# Editing a minibinder against an MgtE intracellular domain

A small helical surface that mixes nonpolar and charged side chains poses a chemical problem: a binder must cover the nonpolar groups without stranding charges away from water. Here that surface belongs to a magnesium transporter MgtE intracellular domain-containing protein from Micromonosporaceae. All structures and effects on binding are computed, and none has been measured.

Target sequence: MPPDRLPVVVAELTPADLARLLPAMSGDYRDRVIGMLSDAQLIGVAGKLPQEVAVGVLRVLPEEKLVAIVDRLPGPVSSALYGSLPTEVQPDVLSKMDPRQAQAAVAPHYERAVADALARANTEVLIPHSGPAGVLLVPLFGRRVAIAPRHGDDGRVAVRDAEEAAYHHRAHAALAITDVPAADDVRAYCAQARREGRSLDTALWAGDRHDGTLKKALVGLFR

Starting 64-residue binder: MSRRRRRYRRERRMMRAILRAVRRRAARRHGESEEDYEDDVEEFLREFFPDLEEAIRREDEEDR

A model of the two together, with the target as the first chain:
């Protein structure tokens, strides 16, 4: 394609066109096209892609671009993208986010709050020095439970990370903890895993009122 | 024909259809001929979806 025609073609891609094209592109070529998109195209396509796909597409943007559009992205997408930004730009991005987005930005605080809640339900919580970041290990009934606490997640990331942590640390069970209710398909996935003999579940924890839910979920993994 | 090759060919056909619609809009806006926009579509596929074309070629060779 003549170089002077490529920007013209890219500028005509609607959010619907982009939502169909971007998942099919190879990574390096996809990143080139993403780098050419306007703010309006990026915001529009973020609203038409599954959340995980939208995050994967948008995380390759320069930080300046992310800062410029983050307050106009769907809340769950903007919250997930915040955690991928360099620490030095995070305060500026946080100041532009709505309250839900700002809440997501404090994901490490959510992880610590869950660790504290687990300590109240079980006196021992281990923070591993290796393997996946932001995970916990709880020794229980002579075994280990791998736990992935994820703020603002509907269970998709938390379940994947909990299973990865369980594999890495040779844990008996995996528990995904979120402050948003798990999506129906995530719950179905976990139920199917349990029918296959894998100890996997989700639990909702959005504050001290949910401490009983954690204790129930931990005990339930061993049934 | 393998299920992978049928999938790749269907995906390419879909991509081409999308790009034709996009390029037609661009050609109308800029007063360009329709013949020019077809060349741009094929070049876009070649430049930004080279792995799809290679996958189809590879599957074709495996079926021999």
């Amino acid at each position: 394609m003549p170089p002077d025609r490529l920007p013209v073609v890219v500028a005509e891609l609607t959010p619907a066109d982009l939502a169909r094209l971007l998942p099919a592109m190879s990574g390096d070529y996809r990143d080139r096209v993403i780098g050419m998109l306007s703010d309006a195209q990026l915001i529009g396509v973020a609203g038409k892609l599954p959340q995980e796909v939208a995050v994967g597409v948008l995380r390759v943007l320069p930080e300046e671009k992310l800062v410029a559009i983050v307050d106009r992205l769907p809340g769950p997408v903007s919250s997930a993208l915040y955690g991928s930004l360099p620490t030095e730009v995070q305060p500026d991005v946080l100041s532009k986010m709505d309250p839900r987005q700002a809440q997501a930005a404090v994901a490490p605080h959510y992880e610590r709050a869950v660790a504290d809640a687990l300590a109240r339900a079980n006196t021992e919580v281990l923070i591993p020095h290796s393997g996946p970041a932001g995970v916990l290990l709880v020794p229980l009934f002579g075994r280990r439970v791998a736990i992935a606490p994820r703020h603002g997640d509907d269970g998709r990331v938390a379940v994947r990370d909990a299973e990865e942590a369980a594999y890495h640390h040779r844990a008996h069970a995996a528990l995904a903890i979120t402050d948003v209710p798990a999506a129906d398909d995530v719950r179905a996935y976990c139920a199917q895993a349990r029918r296959e003999g894998r100890s996997l579940d989700t639990a909702l924890w959005a504050g001290d009122r949910h401490d009983g839910t954690l204790k129930k979920a931990l005990v339930g993994l061993f049934r | 024909m393998s299920r992978r090759r049928r999938r790749y060919r269907r995906e390419r056909r879909m991509m081409r259809a999308i790009l034709r619609a996009v390029r037609r809009r661009a050609a109308r806006r800029h007063g360009e001929s329709e013949e020019d926009y077809e060349d741009d579509v094929e070049e876009f596929l070649r430049e930004f979806f080279p792995d799809l074309e290679e996958a189809i070629r590879r599957e074709d060779e495996e079926d021999r």

The starting binder has no reliably modelled position on the target. Each candidate is compared with the parent sequence, the best design up to that point.

## 1. Positions 22 and 26

V22->K and A26->K, in the binder's first helix, are predicted to weaken binding. Both replace small nonpolar side chains with long, positive ones. Neither version docks convincingly, so contacts cannot explain the decline. The parent sequence stays.

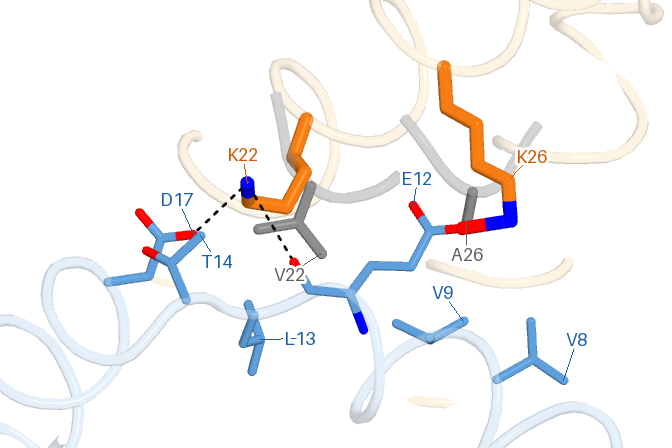
V22->K and A26->K near target V8, V9, E12 and L13, with old side chains gray, new ones orange and target residues blue. Dashes in these pictures mark polar contacts in a single prediction; some don't hold up in repeat predictions, and the text doesn't count them.

## 2. Positions 19 and 26

L19->M and A26->R in the binder are expected to leave affinity about the same. The first helix gains a more flexible nonpolar side chain and another positive charge, but its placement remains uncertain. Neither edit is kept.

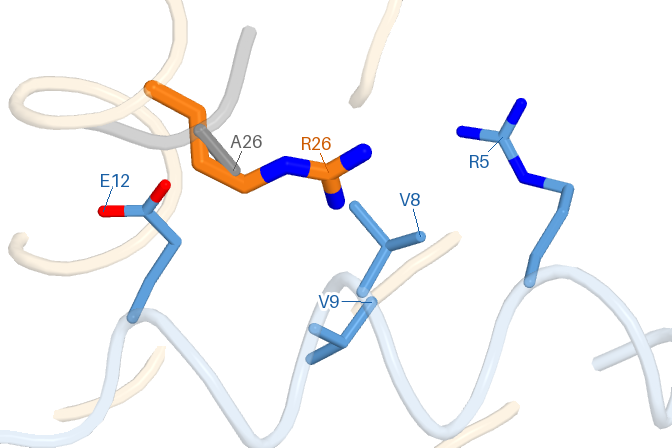
A26->R with target R5, V8, V9 and E12.

## 3. Positions 25, 40, 49 and 50

Together, R25->Q, D40->Q, F49->W and P50->W push predicted binding downward. They remove a charge from each of the binder's first two helices and place bulky rings at the approach to the third. No dependable binding geometry emerges to explain the result, and the candidate is dropped.

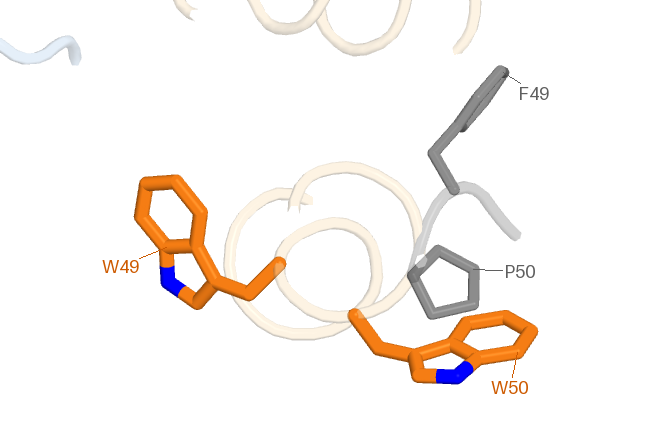
F49->W and P50->W, with the old binder laid onto the new pose and no target residue close enough to be drawn.

## 4. Positions 47 and 48

E47->M and F48->L, in the binder's second helix, greatly strengthen modelled binding. A defined complex now appears. Binder M47 rests against target M1 and Y29, while binder L48 meets target M25 and Y29 and forms a backbone-to-backbone hydrogen bond with target S26.

Methionine probably suits this nonpolar patch better than glutamate, whose charge is costly to bury, and leucine may fit more easily than a rigid ring. Their contributions cannot be separated. Both enter the parent sequence.

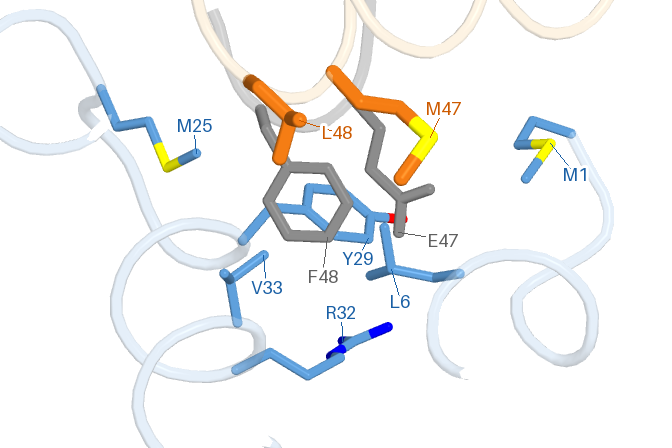
F48->L and E47->M with target M1, L6, M25 and Y29.

## 5. Positions 43, 44, 47 and 50

E43->D, F44->M, M47->Y and P50->I in the binder are expected to lower affinity sharply. Binder position 44 leaves target M1, L6 and V9 for M25 and Y29. Position 43 loses target M1 and only grazes Y29, and position 50 loses its hold on target S26.

The backbone hydrogen bond to target S26 passes from binder L48 to Y47, and binder D40 reaches target R5. This suggests that the second helix has slid into a poorer position. The edits are discarded.

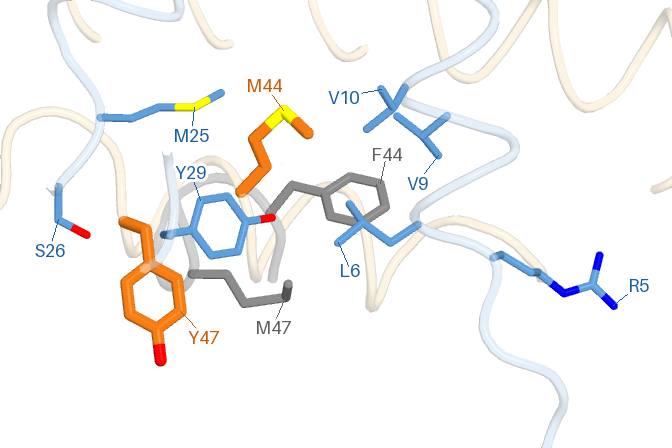
M47->Y and F44->M with target L6, V9, M25, S26 and Y29.

## 6. Positions 15 and 18

M15->V and I18->L drive predicted binding steeply downward. In the parent sequence, binder M15 touches target L21, and binder I18 lies against target D17, R20 and L21. The candidate no longer has a credible docked position. Both edits preserve nonpolar character, so a change in shape or reach may be responsible. Neither is kept.

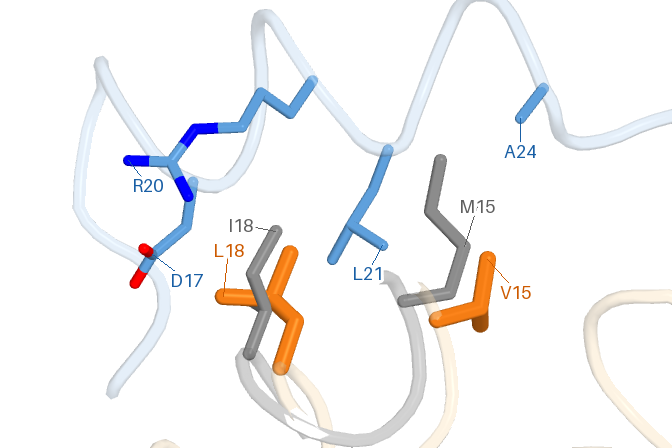
I18->L and M15->V with target D17, R20, L21 and A24.

## 7. Positions 22 and 44

V22->A and F44->L in the binder strengthen predicted binding. Binder position 22 keeps target E12 and L13 but releases V9, while position 44 keeps target M1 and V9 but releases L6. Binder M14 now reaches target R20.

Both side chains shrink, and one or both may let the helices settle more comfortably on the target. The pair is carried forward.

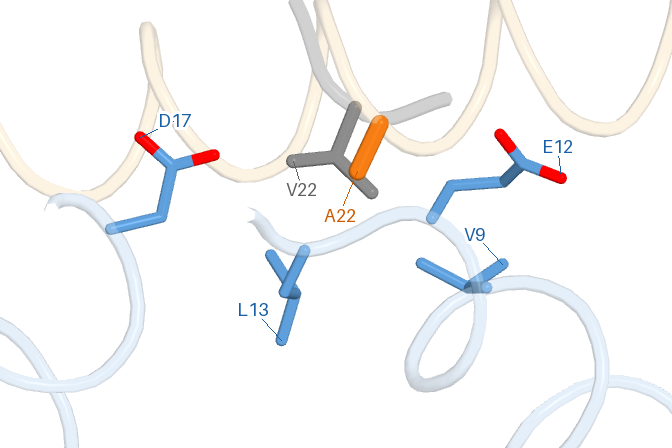
V22->A with target V9, E12, L13 and D17.

## 8. Positions 25 and 30

R25->Y and H30->F in the binder are expected to reduce affinity greatly. In the parent sequence, binder R25 lies along target E12, hydrogen-bonds to its backbone and forms a salt bridge with target D17. Binder H30 touches target V8.

With the edits, the complex becomes uncertain. Tyrosine cannot supply a positive charge to these acidic residues, although the loss of histidine's polarity may also matter. The parent sequence stands.

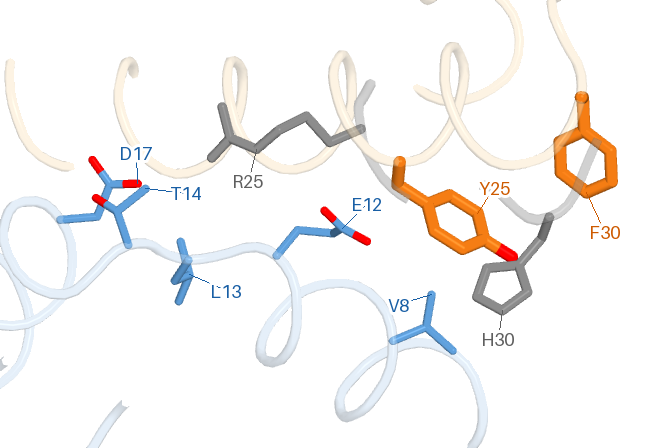
R25->Y and H30->F with target V8, E12, L13 and D17.

## 9. Positions 8, 15, 21 and 44

Y8->L, M15->H, A21->V and L44->Y move predicted binding upward. Binder Y44 covers target P2, L6 and V9, where leucine met M1 and V9. Binder H15 keeps target L21 but loses A24, and binder A26 gains target V9. Binder positions 8 and 21 make no persistent target contact before or after.

The tyrosine ring plausibly fits the nonpolar patch well, but it is not tested alone. The gain comes even though binder R25 loses its hydrogen bond and salt bridge, and binder L48 leaves target Y29. All four edits join the parent sequence.

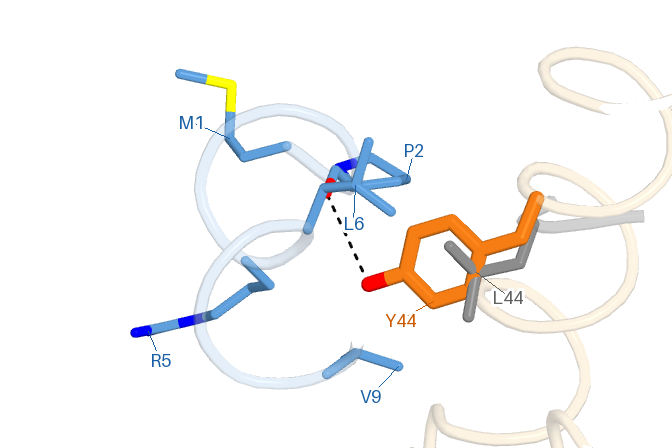
L44->Y with target M1, P2, R5, L6 and V9.

## 10. Positions 29 and 37

R29->K and Y37->L in the binder leave modelled binding essentially as it is. Lysine preserves arginine's salt bridge to target E12 and also lies against that residue, suggesting that either positive side chain serves. Binder position 37 has no lasting target contact in either form. The edits are not adopted.

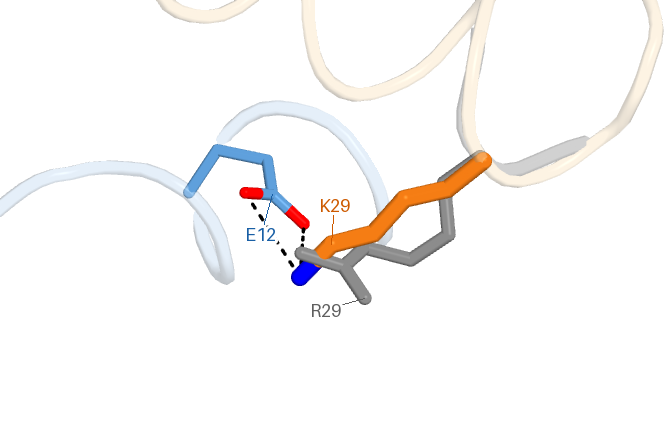
R29->K with target E12.

## 11. Positions 22, 26, 43 and 49

A22->L, A26->I, E43->T and F49->L in the binder are expected to lower affinity substantially. Binder L22 adds target E12 to its contact with L13, I26 trades target V8 for E12, and T43 trades target P2 for M1. Binder position 49 keeps target A24 and M25 but loses L21.

Binder R25 recovers its polar bonds and H30 hydrogen-bonds to target E12, but binder M14 leaves target R20 and Y44 leaves target L6. Replacing the alanines may crowd the first helix, while leucine at 49 may cover too little surface. The candidate is set aside.

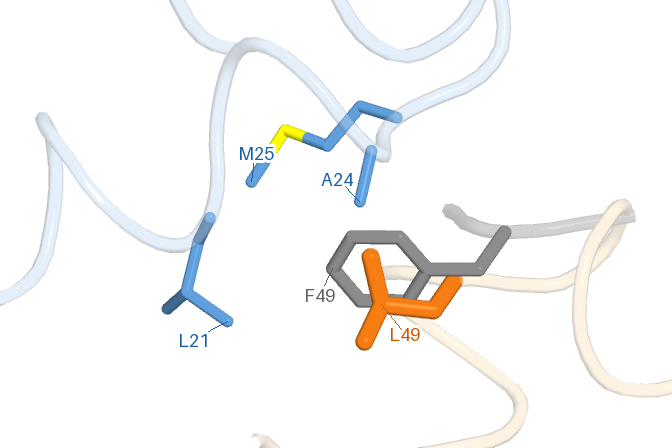
F49->L with target L21, A24 and M25.

## 12. Positions 23 and 48

R23->Y and L48->W shift predicted binding downward. Binder Y23 sits against target V9, which arginine only brushed. Binder W48 retains target M25 and the backbone bond to S26, and adds L6, Y29 and V33. Binder Y37 also reaches target R5 and V9.

However, binder Y44 loses target V9, and binder D51 loses its hydrogen bond to target S26. The new rings may gain surface at their neighbours' expense. Neither is retained.

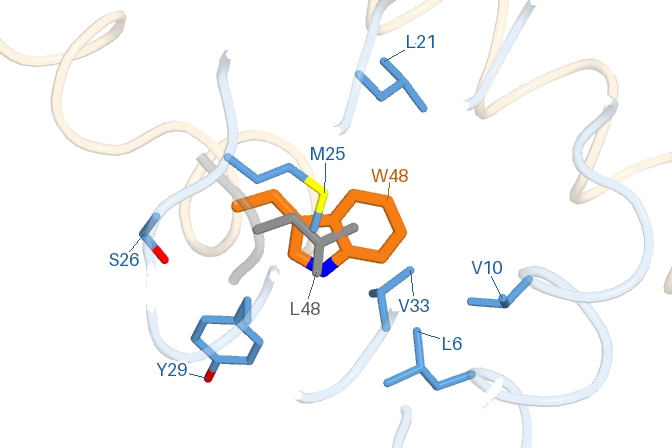
L48->W with target L6, M25, S26, Y29 and V33.

## 13. Positions 22 and 47

A22->G and M47->W in the binder greatly weaken modelled binding. Where alanine rested on target L13, glycine only skims V9, E12 and L13. Binder W47 spreads beyond target Y29 to M1, P2, P3, L6 and R32, and hydrogen-bonds to the M1 backbone.

Binder R25 regains its polar bonds and E43 reaches target P3, but binder L48 and P50 lose their links to target S26. Tryptophan may pull this region away from S26, and glycine may destabilize the first helix. The parent sequence is unchanged.

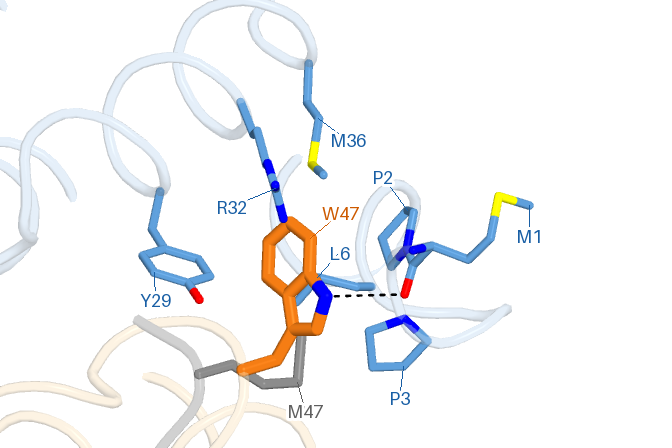
M47->W with target M1, P2, P3, L6, Y29 and R32.

## 14. Positions 22 and 49

A22->M and F49->L in the binder are expected to cut affinity sharply. The parent sequence has A22 on target L13 and F49 across target L21, A24 and M25, whereas the candidate cannot be placed reliably. As in candidate 11, position 22 grows while 49 loses its ring, so either change could be responsible. Both are dropped.

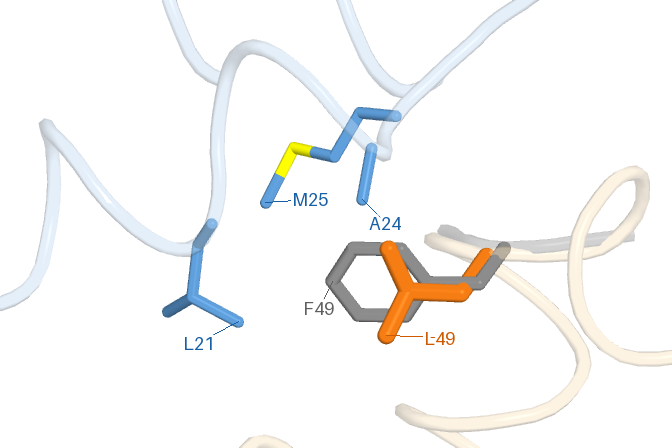
F49->L with target L21, A24 and M25.

## 15. Positions 26 and 50

A26->K and P50->H send predicted binding far downward. Binder A26 had faced target V8 and V9, and binder P50 had rested on target S26. No trustworthy complex remains. Lysine may fit poorly against the valines, and histidine lacks the backbone constraint that proline gives the start of the third helix. The edits are not kept.

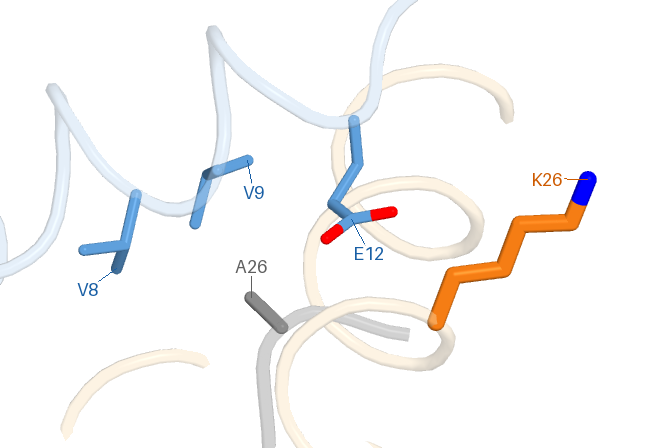
A26->K near target V8, V9 and E12, with the variant laid onto the earlier design's pose.

## What the predictions favor

Candidate 9 is the best design overall, with a confidently modelled interface and far stronger predicted binding than the start.

Final binder: MSRRRRRLRRERRMHRAILRVARRRAARRHGESEEDYEDDVEEYLRMLFPDLEEAIRREDEEDR

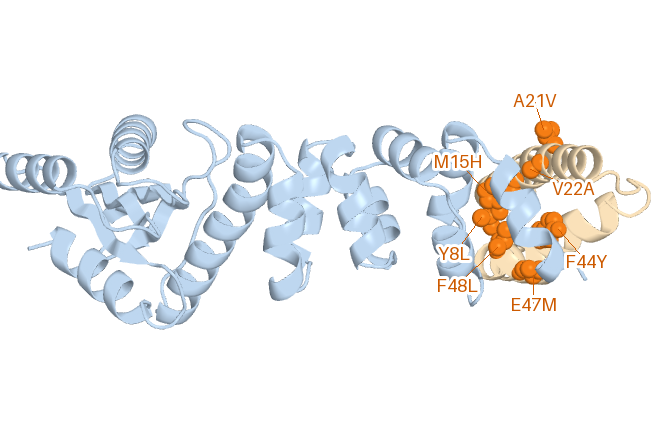
The whole final complex, with the target pale blue, the binder pale orange and side chains that differ from the start as orange spheres.

Because every candidate combines edits, preferences at single positions are inferences. On the binder's first helix, the predictions favor I18 against target D17, R20 and L21, supported by binder M14 and H15. Small alanines at 22 and 26 suit target L13, V8 and V9. Binder R25 and an arginine or lysine at 29 sit beside target E12, while binder H30 meets target V8 and binder E32 pairs with target R5.

Further along, the predictions favor an aromatic Y44 over target P2, L6 and V9, and medium-sized nonpolar M47 and L48 on target Y29 and M25, respectively. The ring of binder F49 spans target L21, A24 and M25. Binder P50, D51 and the L48 backbone hold target S26.

The changes to avoid are bulk or glycine at binder position 22, lysine or isoleucine at 26, large rings at 47 or 48, and replacement of I18, F49 or P50. Added contacts and salt bridges do not reliably raise predicted affinity when the surrounding fit is disturbed.